# Substitutions in a nanobody designed against Gar1

The target is the H/ACA RNA-protein complex protein Gar1, from an unclassified Candidatus Bathyarchaeota.

Target sequence: MRRLNNILHMAKNGKLILRLNSDTNLKLGERIFNSKLREVGKIQDIFGPVNNPYISITPKISDPLSLVGKVVYSE

Starting nanobody, numbered sequentially along the chain: EVQLLESGGGLVQPGGSLRLSCAASGFDFDDEDNSWVRQAPGKGPEWVSGIQLELPETYYADSVKGRFTISRDNSKNTLYLQMNSLRAEDTAVYYCAKEEHKIRIFVAKGYRGQGTLVTVSS

Every structure and binding outcome here is a prediction from a modeled interface, not a measurement.

## Design 1: E100K, I103T, K109G

The predicted affinity of the E100K, I103T and K109G variant rose above the starting nanobody's, making it the parent for subsequent designs. In CDR3, I103T gave up a contact with target L28, while positions 100 and 109 had no steady contact before or after. The contacts do not explain the gain.

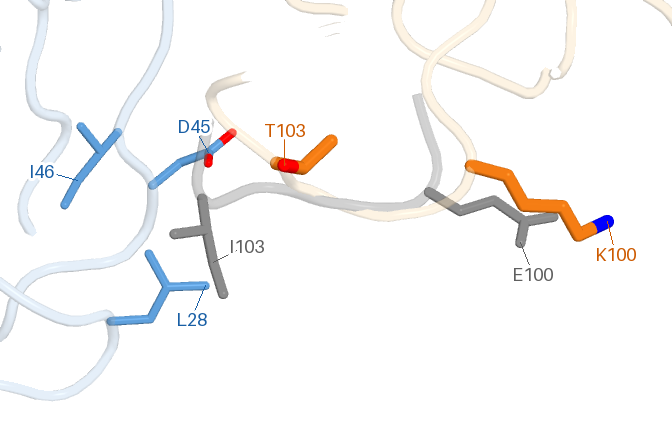
I103T and E100K with target L28, D45 and I46, showing old side chains in gray, new ones in orange and target residues in blue. Only one of the repeated predictions is pictured each time, with dashes for its possible hydrogen bonds; the discussion ignores those that don't recur across predictions.

## Design 2: L55G

With L55G, computed binding came out weaker than the parent's. This CDR2 leucine had rested against target A11, K15 and I17 and shared a backbone hydrogen bond with N13. Glycine kept none of these, suggesting that the nonpolar bulk mattered. New contacts with target K12 apparently could not compensate.

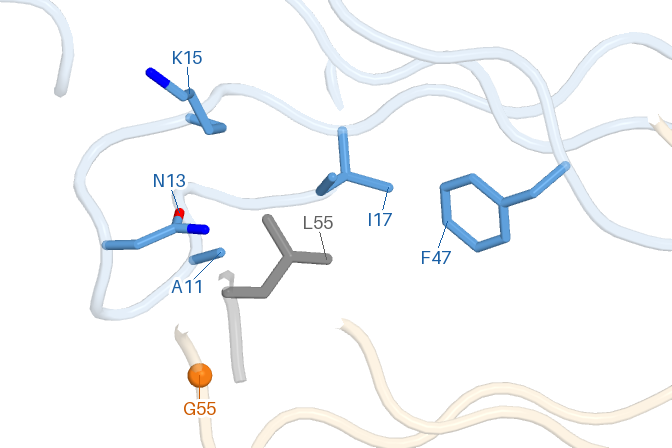
L55G with target A11, N13, K15, I17 and F47.

## Design 3: L55S

L55S was predicted to weaken binding. Serine only grazed target N13, and was probably too short and polar to cover the surface that leucine had occupied.

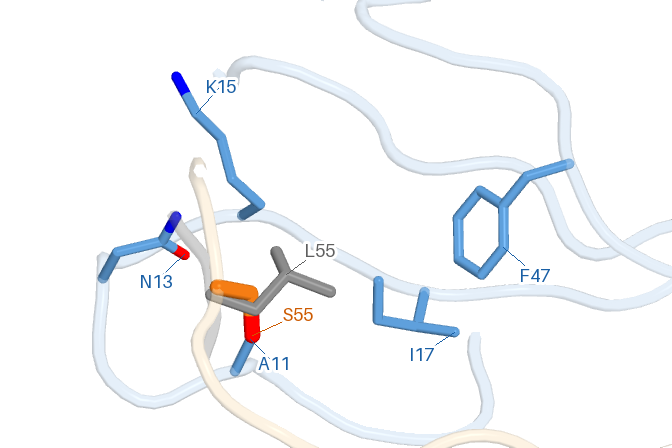
L55S with target A11, N13, K15, I17 and F47.

## Design 4: E57R

The E57R variant's predicted affinity sank far below the parent's. The glutamate had hydrogen-bonded to target H9 and lain against H9 and A11. A longer, positive side chain may fit poorly there, but no reliable complex emerged to show how.

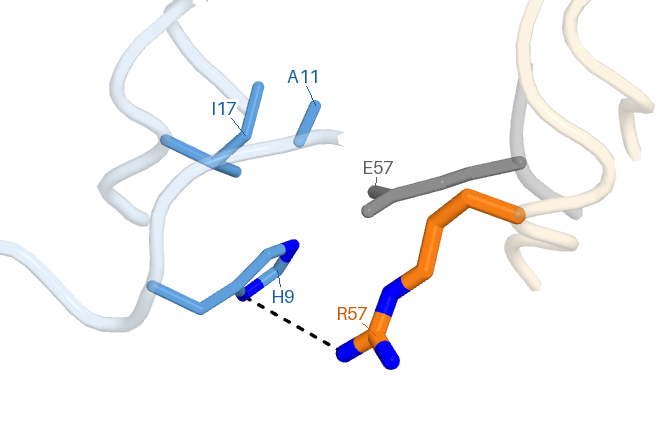
E57R with target H9, A11 and I17.

## Design 5: L53K, E54D, E57D

With L53K, E54D and E57D, modeled binding came out stronger, and this became the parent. Binder position 53 still had no steady contact, D54 kept the hydrogen bonds to target N13 and Q44, and the shorter D57 lost the one to target H9. Meanwhile, binder L55 traded target A11 and N13 for F47 and S56. That reseating may have helped, though no single substitution can be credited.

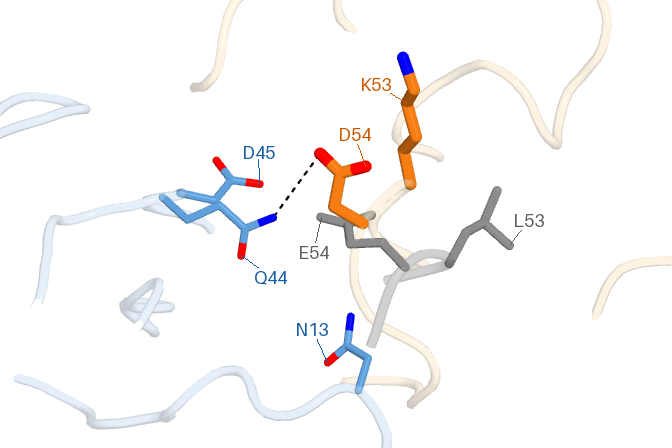
E54D and L53K with target N13, Q44 and D45.

## Design 6: Q52M, P56G, R104V

Together, Q52M, P56G and R104V greatly weakened predicted binding. Methionine kept contact with target F47 but lost the hydrogen bond to D45, glycine lost proline's contacts with target A11, K12 and N13, and valine made no steady contact. The binder shifted, and its L55 left target K15 and I17. Replacing rigid proline with flexible glycine may have loosened CDR2.

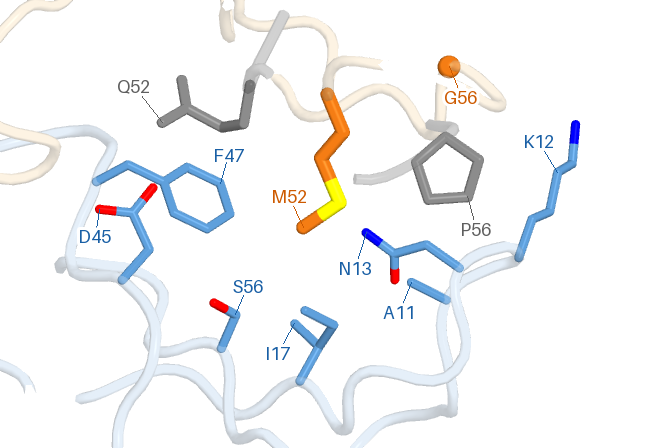
Q52M and P56G with target A11, K12, N13, D45 and F47.

## Design 7: L55H, R104M, I105M

The computed affinity of the L55H, R104M and I105M variant fell far below the parent's. Binder L55 had contacted target K15, I17, F47 and S56, while I105 met target V50 and R104 made only glancing contacts. Polar histidine may suit the leucine's site poorly, but the variant's placement was too uncertain to tell.

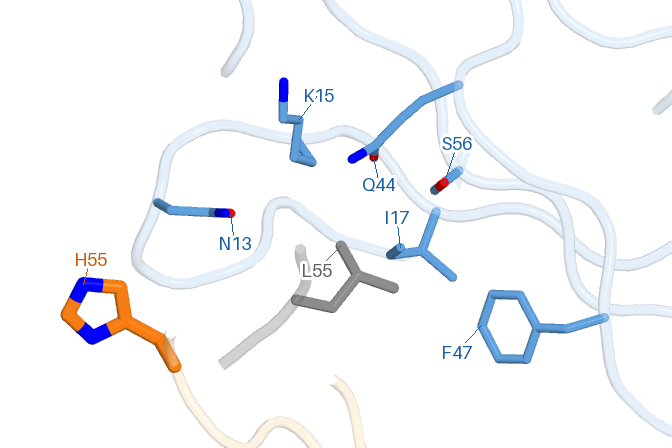
L55H laid onto the parent's pose, with target K15, I17, F47 and S56.

## Design 8: Y59T, T103V, R104Q

With Y59T, T103V and R104Q, predicted binding came out far weaker, with no dependable bound structure. Binder Y59 had lain against target I17, F47 and Y54, whereas T103 and R104 only brushed the surface. Losing an aromatic ring from that hydrophobic patch is a plausible cause, though it was not tested alone.

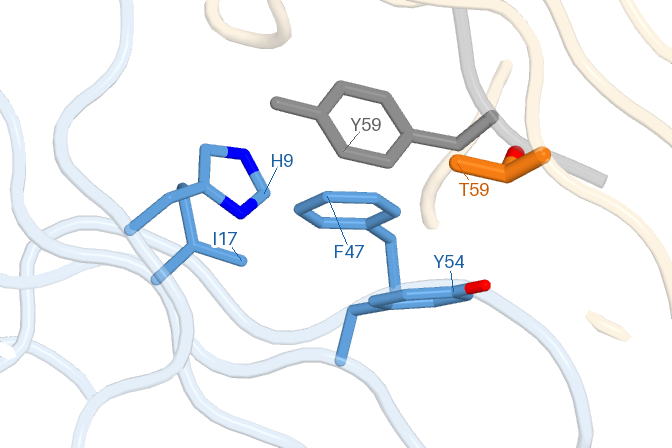
Y59T with target H9, I17, F47 and Y54.

## Design 9: R104G

R104G left predicted binding about unchanged, and the parent was kept. Arginine had only skimmed target D23, T24, I46, F47 and V50. Glycine still grazed V50, and binder K102 settled against target I46. The arginine therefore seemed dispensable in this parent.

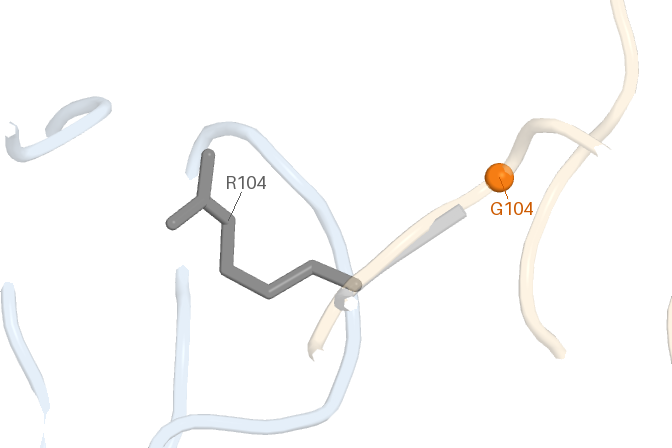
R104G, with the parent laid onto the new pose and no target residue close enough to draw.

## Design 10: D33Y

The D33Y variant's expected affinity dropped far below the parent's. This CDR1 aspartate sat near target D45, so removing its charge might have eased repulsion. Tyrosine may instead have been too bulky, although the complex could not be modeled with confidence.

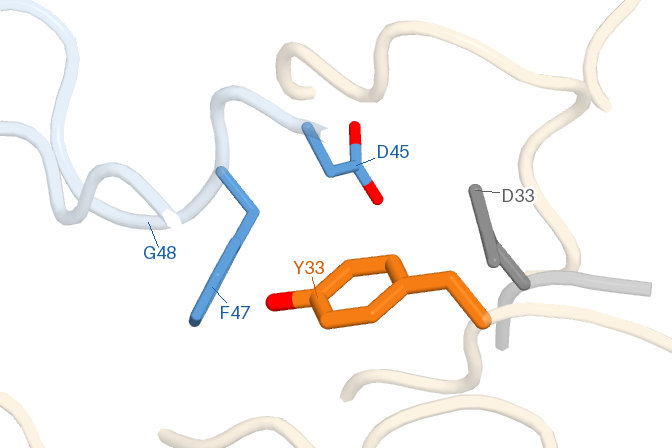
D33Y with target D45, F47 and G48.

## Design 11: L55G, T103G, R104G

With L55G, T103G and R104G, computed binding came out far weaker, and no convincing arrangement was found. The substitutions removed the leucine covering target K15, I17, F47 and S56, along with lightly engaged CDR3 side chains. Both lost packing and added flexibility could have contributed.

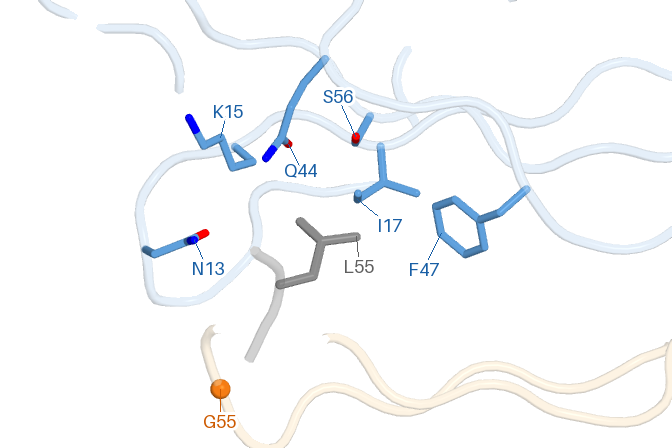
L55G laid onto the parent's pose, with target K15, I17, F47 and S56.

## Design 12: L55G

L55G alone greatly weakened predicted binding relative to the current parent, so the leucine mattered even with CDR3 intact. Position 55 lost all steady contact, and the hydrogen bonds from binder Q52 and D54 to target D45 and N13 also disappeared. The leucine probably helped hold its neighbors in place.

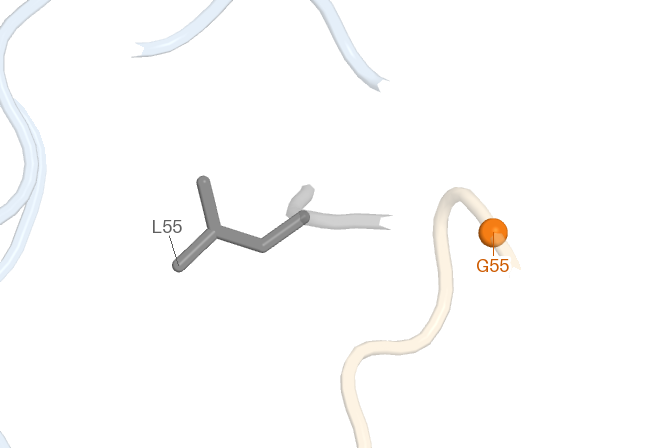
L55G, with the parent laid onto the new pose and no target residue near enough to show.

## Design 13: D33H, K102R, R104T

The predicted affinity of the D33H, K102R and R104T variant sank far below the parent's. Histidine removed the like charge near target D45, and threonine lost only faint contacts. Binder R102 gained a salt bridge with target D23, a hydrogen bond to the T24 backbone, and packing against I46 and V50. These favorable-looking contacts do not explain the loss.

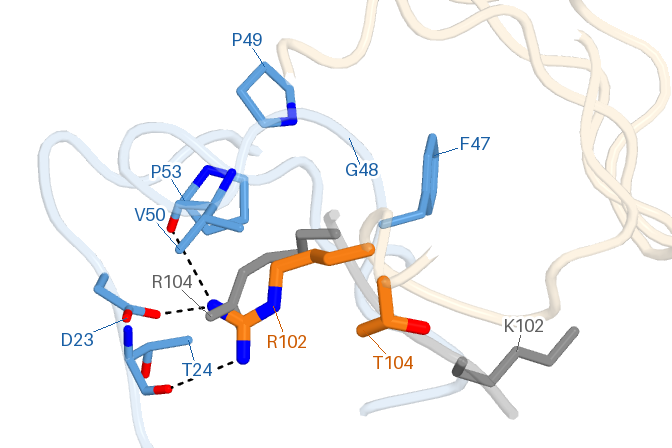
K102R and R104T, with the parent laid onto the new pose, near target D23, T24, F47 and V50.

## Design 14: Q52M

With Q52M alone, modeled binding came out stronger, and this became the parent. Methionine gave up glutamine's hydrogen bond to target D45 but stayed against F47. A flexible, nonpolar side chain probably suited that ring better. This suggests that the loss in design 6 arose from the other substitutions or their combination.

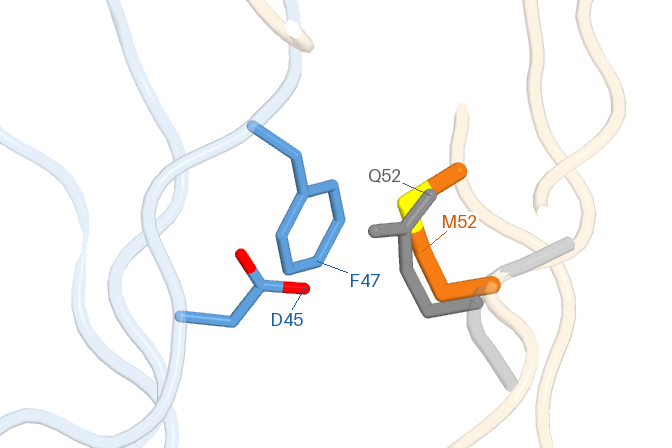
Q52M with target D45 and F47.

## Design 15: P56S, D57Q, R104K

P56S, D57Q and R104K sharply weakened predicted binding. Serine retained little of proline's contact with target A11, K12 and N13, although glutamine engaged A11 and K12. In this parent, binder R104 formed a salt bridge with target D23, which lysine did not keep despite its matching charge. Either loss could have mattered.

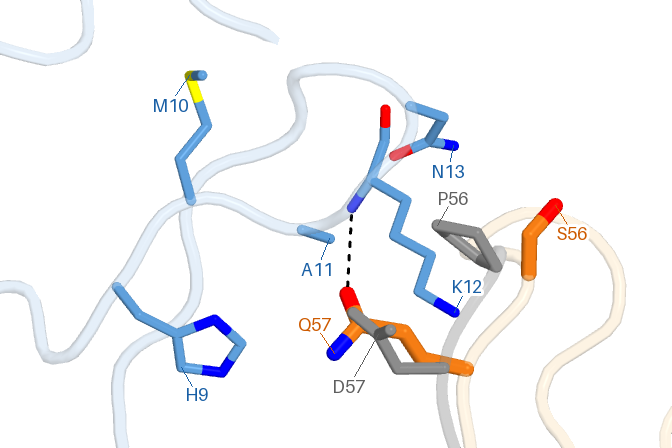
D57Q and P56S with target H9, M10, A11, K12 and N13.

## Design 16: Y59F, K102Y, T103V

The computed affinity of the Y59F, K102Y and T103V variant fell below the parent's. Phenylalanine preserved the contacts with target I17, F47 and Y54. Binder Y102 met target I46 but lost lysine's salt bridge with D45 and backbone hydrogen bond with G48. Valine kept target V50 while losing I46 and F47. The CDR3 changes therefore seem the likelier cause.

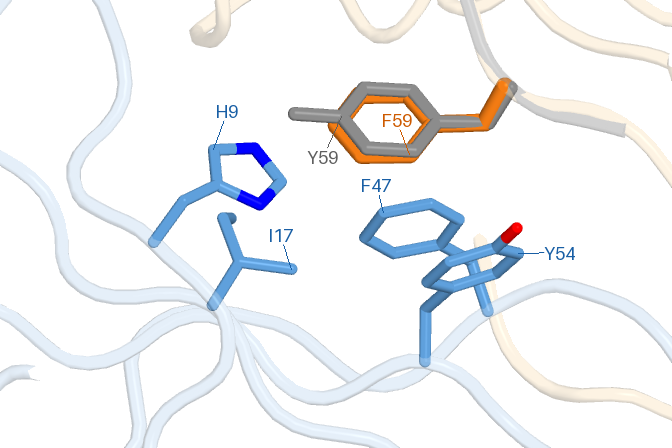
Y59F with target H9, I17, F47 and Y54.

## The final design

Design 14 was best overall, carrying Q52M, L53K, E54D, E57D, E100K, I103T and K109G. Its predicted binding was far stronger than the starting nanobody's, with moderate confidence in the modeled interface.

Final sequence: EVQLLESGGGLVQPGGSLRLSCAASGFDFDDEDNSWVRQAPGKGPEWVSGIMKDLPDTYYADSVKGRFTISRDNSKNTLYLQMNSLRAEDTAVYYCAKEKHKTRIFVAGGYRGQGTLVTVSS

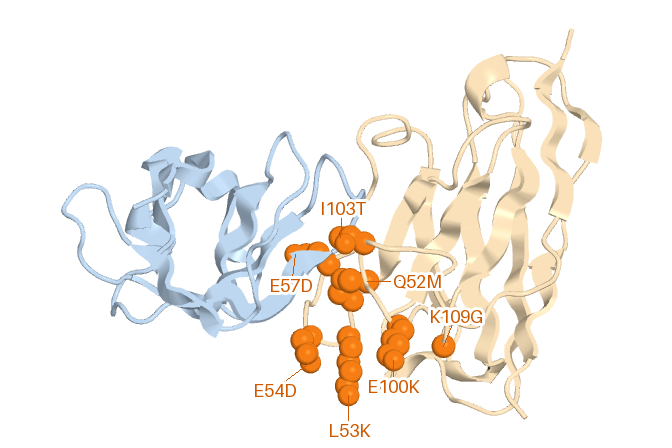
The final complex, with the target in pale blue, the binder in pale orange and side chains that differ from the start as orange spheres.

## What Gar1 wants from a binder

The predictions favor nonpolar CDR2 side chains over the target surface around I17 and F47. The clearest evidence supports leucine at binder position 55 and methionine at 52. Grouped substitutions also suggest keeping an aromatic ring at 59, and proline at 56 against target A11, K12 and N13.

Around this core, the favored model pairs binder K102 and R104 with target D45 and D23, and sets binder T103 against target I46, F47 and V50, although R104 was dispensable in an earlier parent. Framework residues W47, Y60, D62 and K65 also contact the target but were never varied.

The predictions disfavor glycine or serine at binder position 55, arginine in place of the acidic residue at 57, and tyrosine at 33. They also caution against judging by polar contacts alone: one design gained a salt bridge and fared far worse, while another surrendered a hydrogen bond and improved.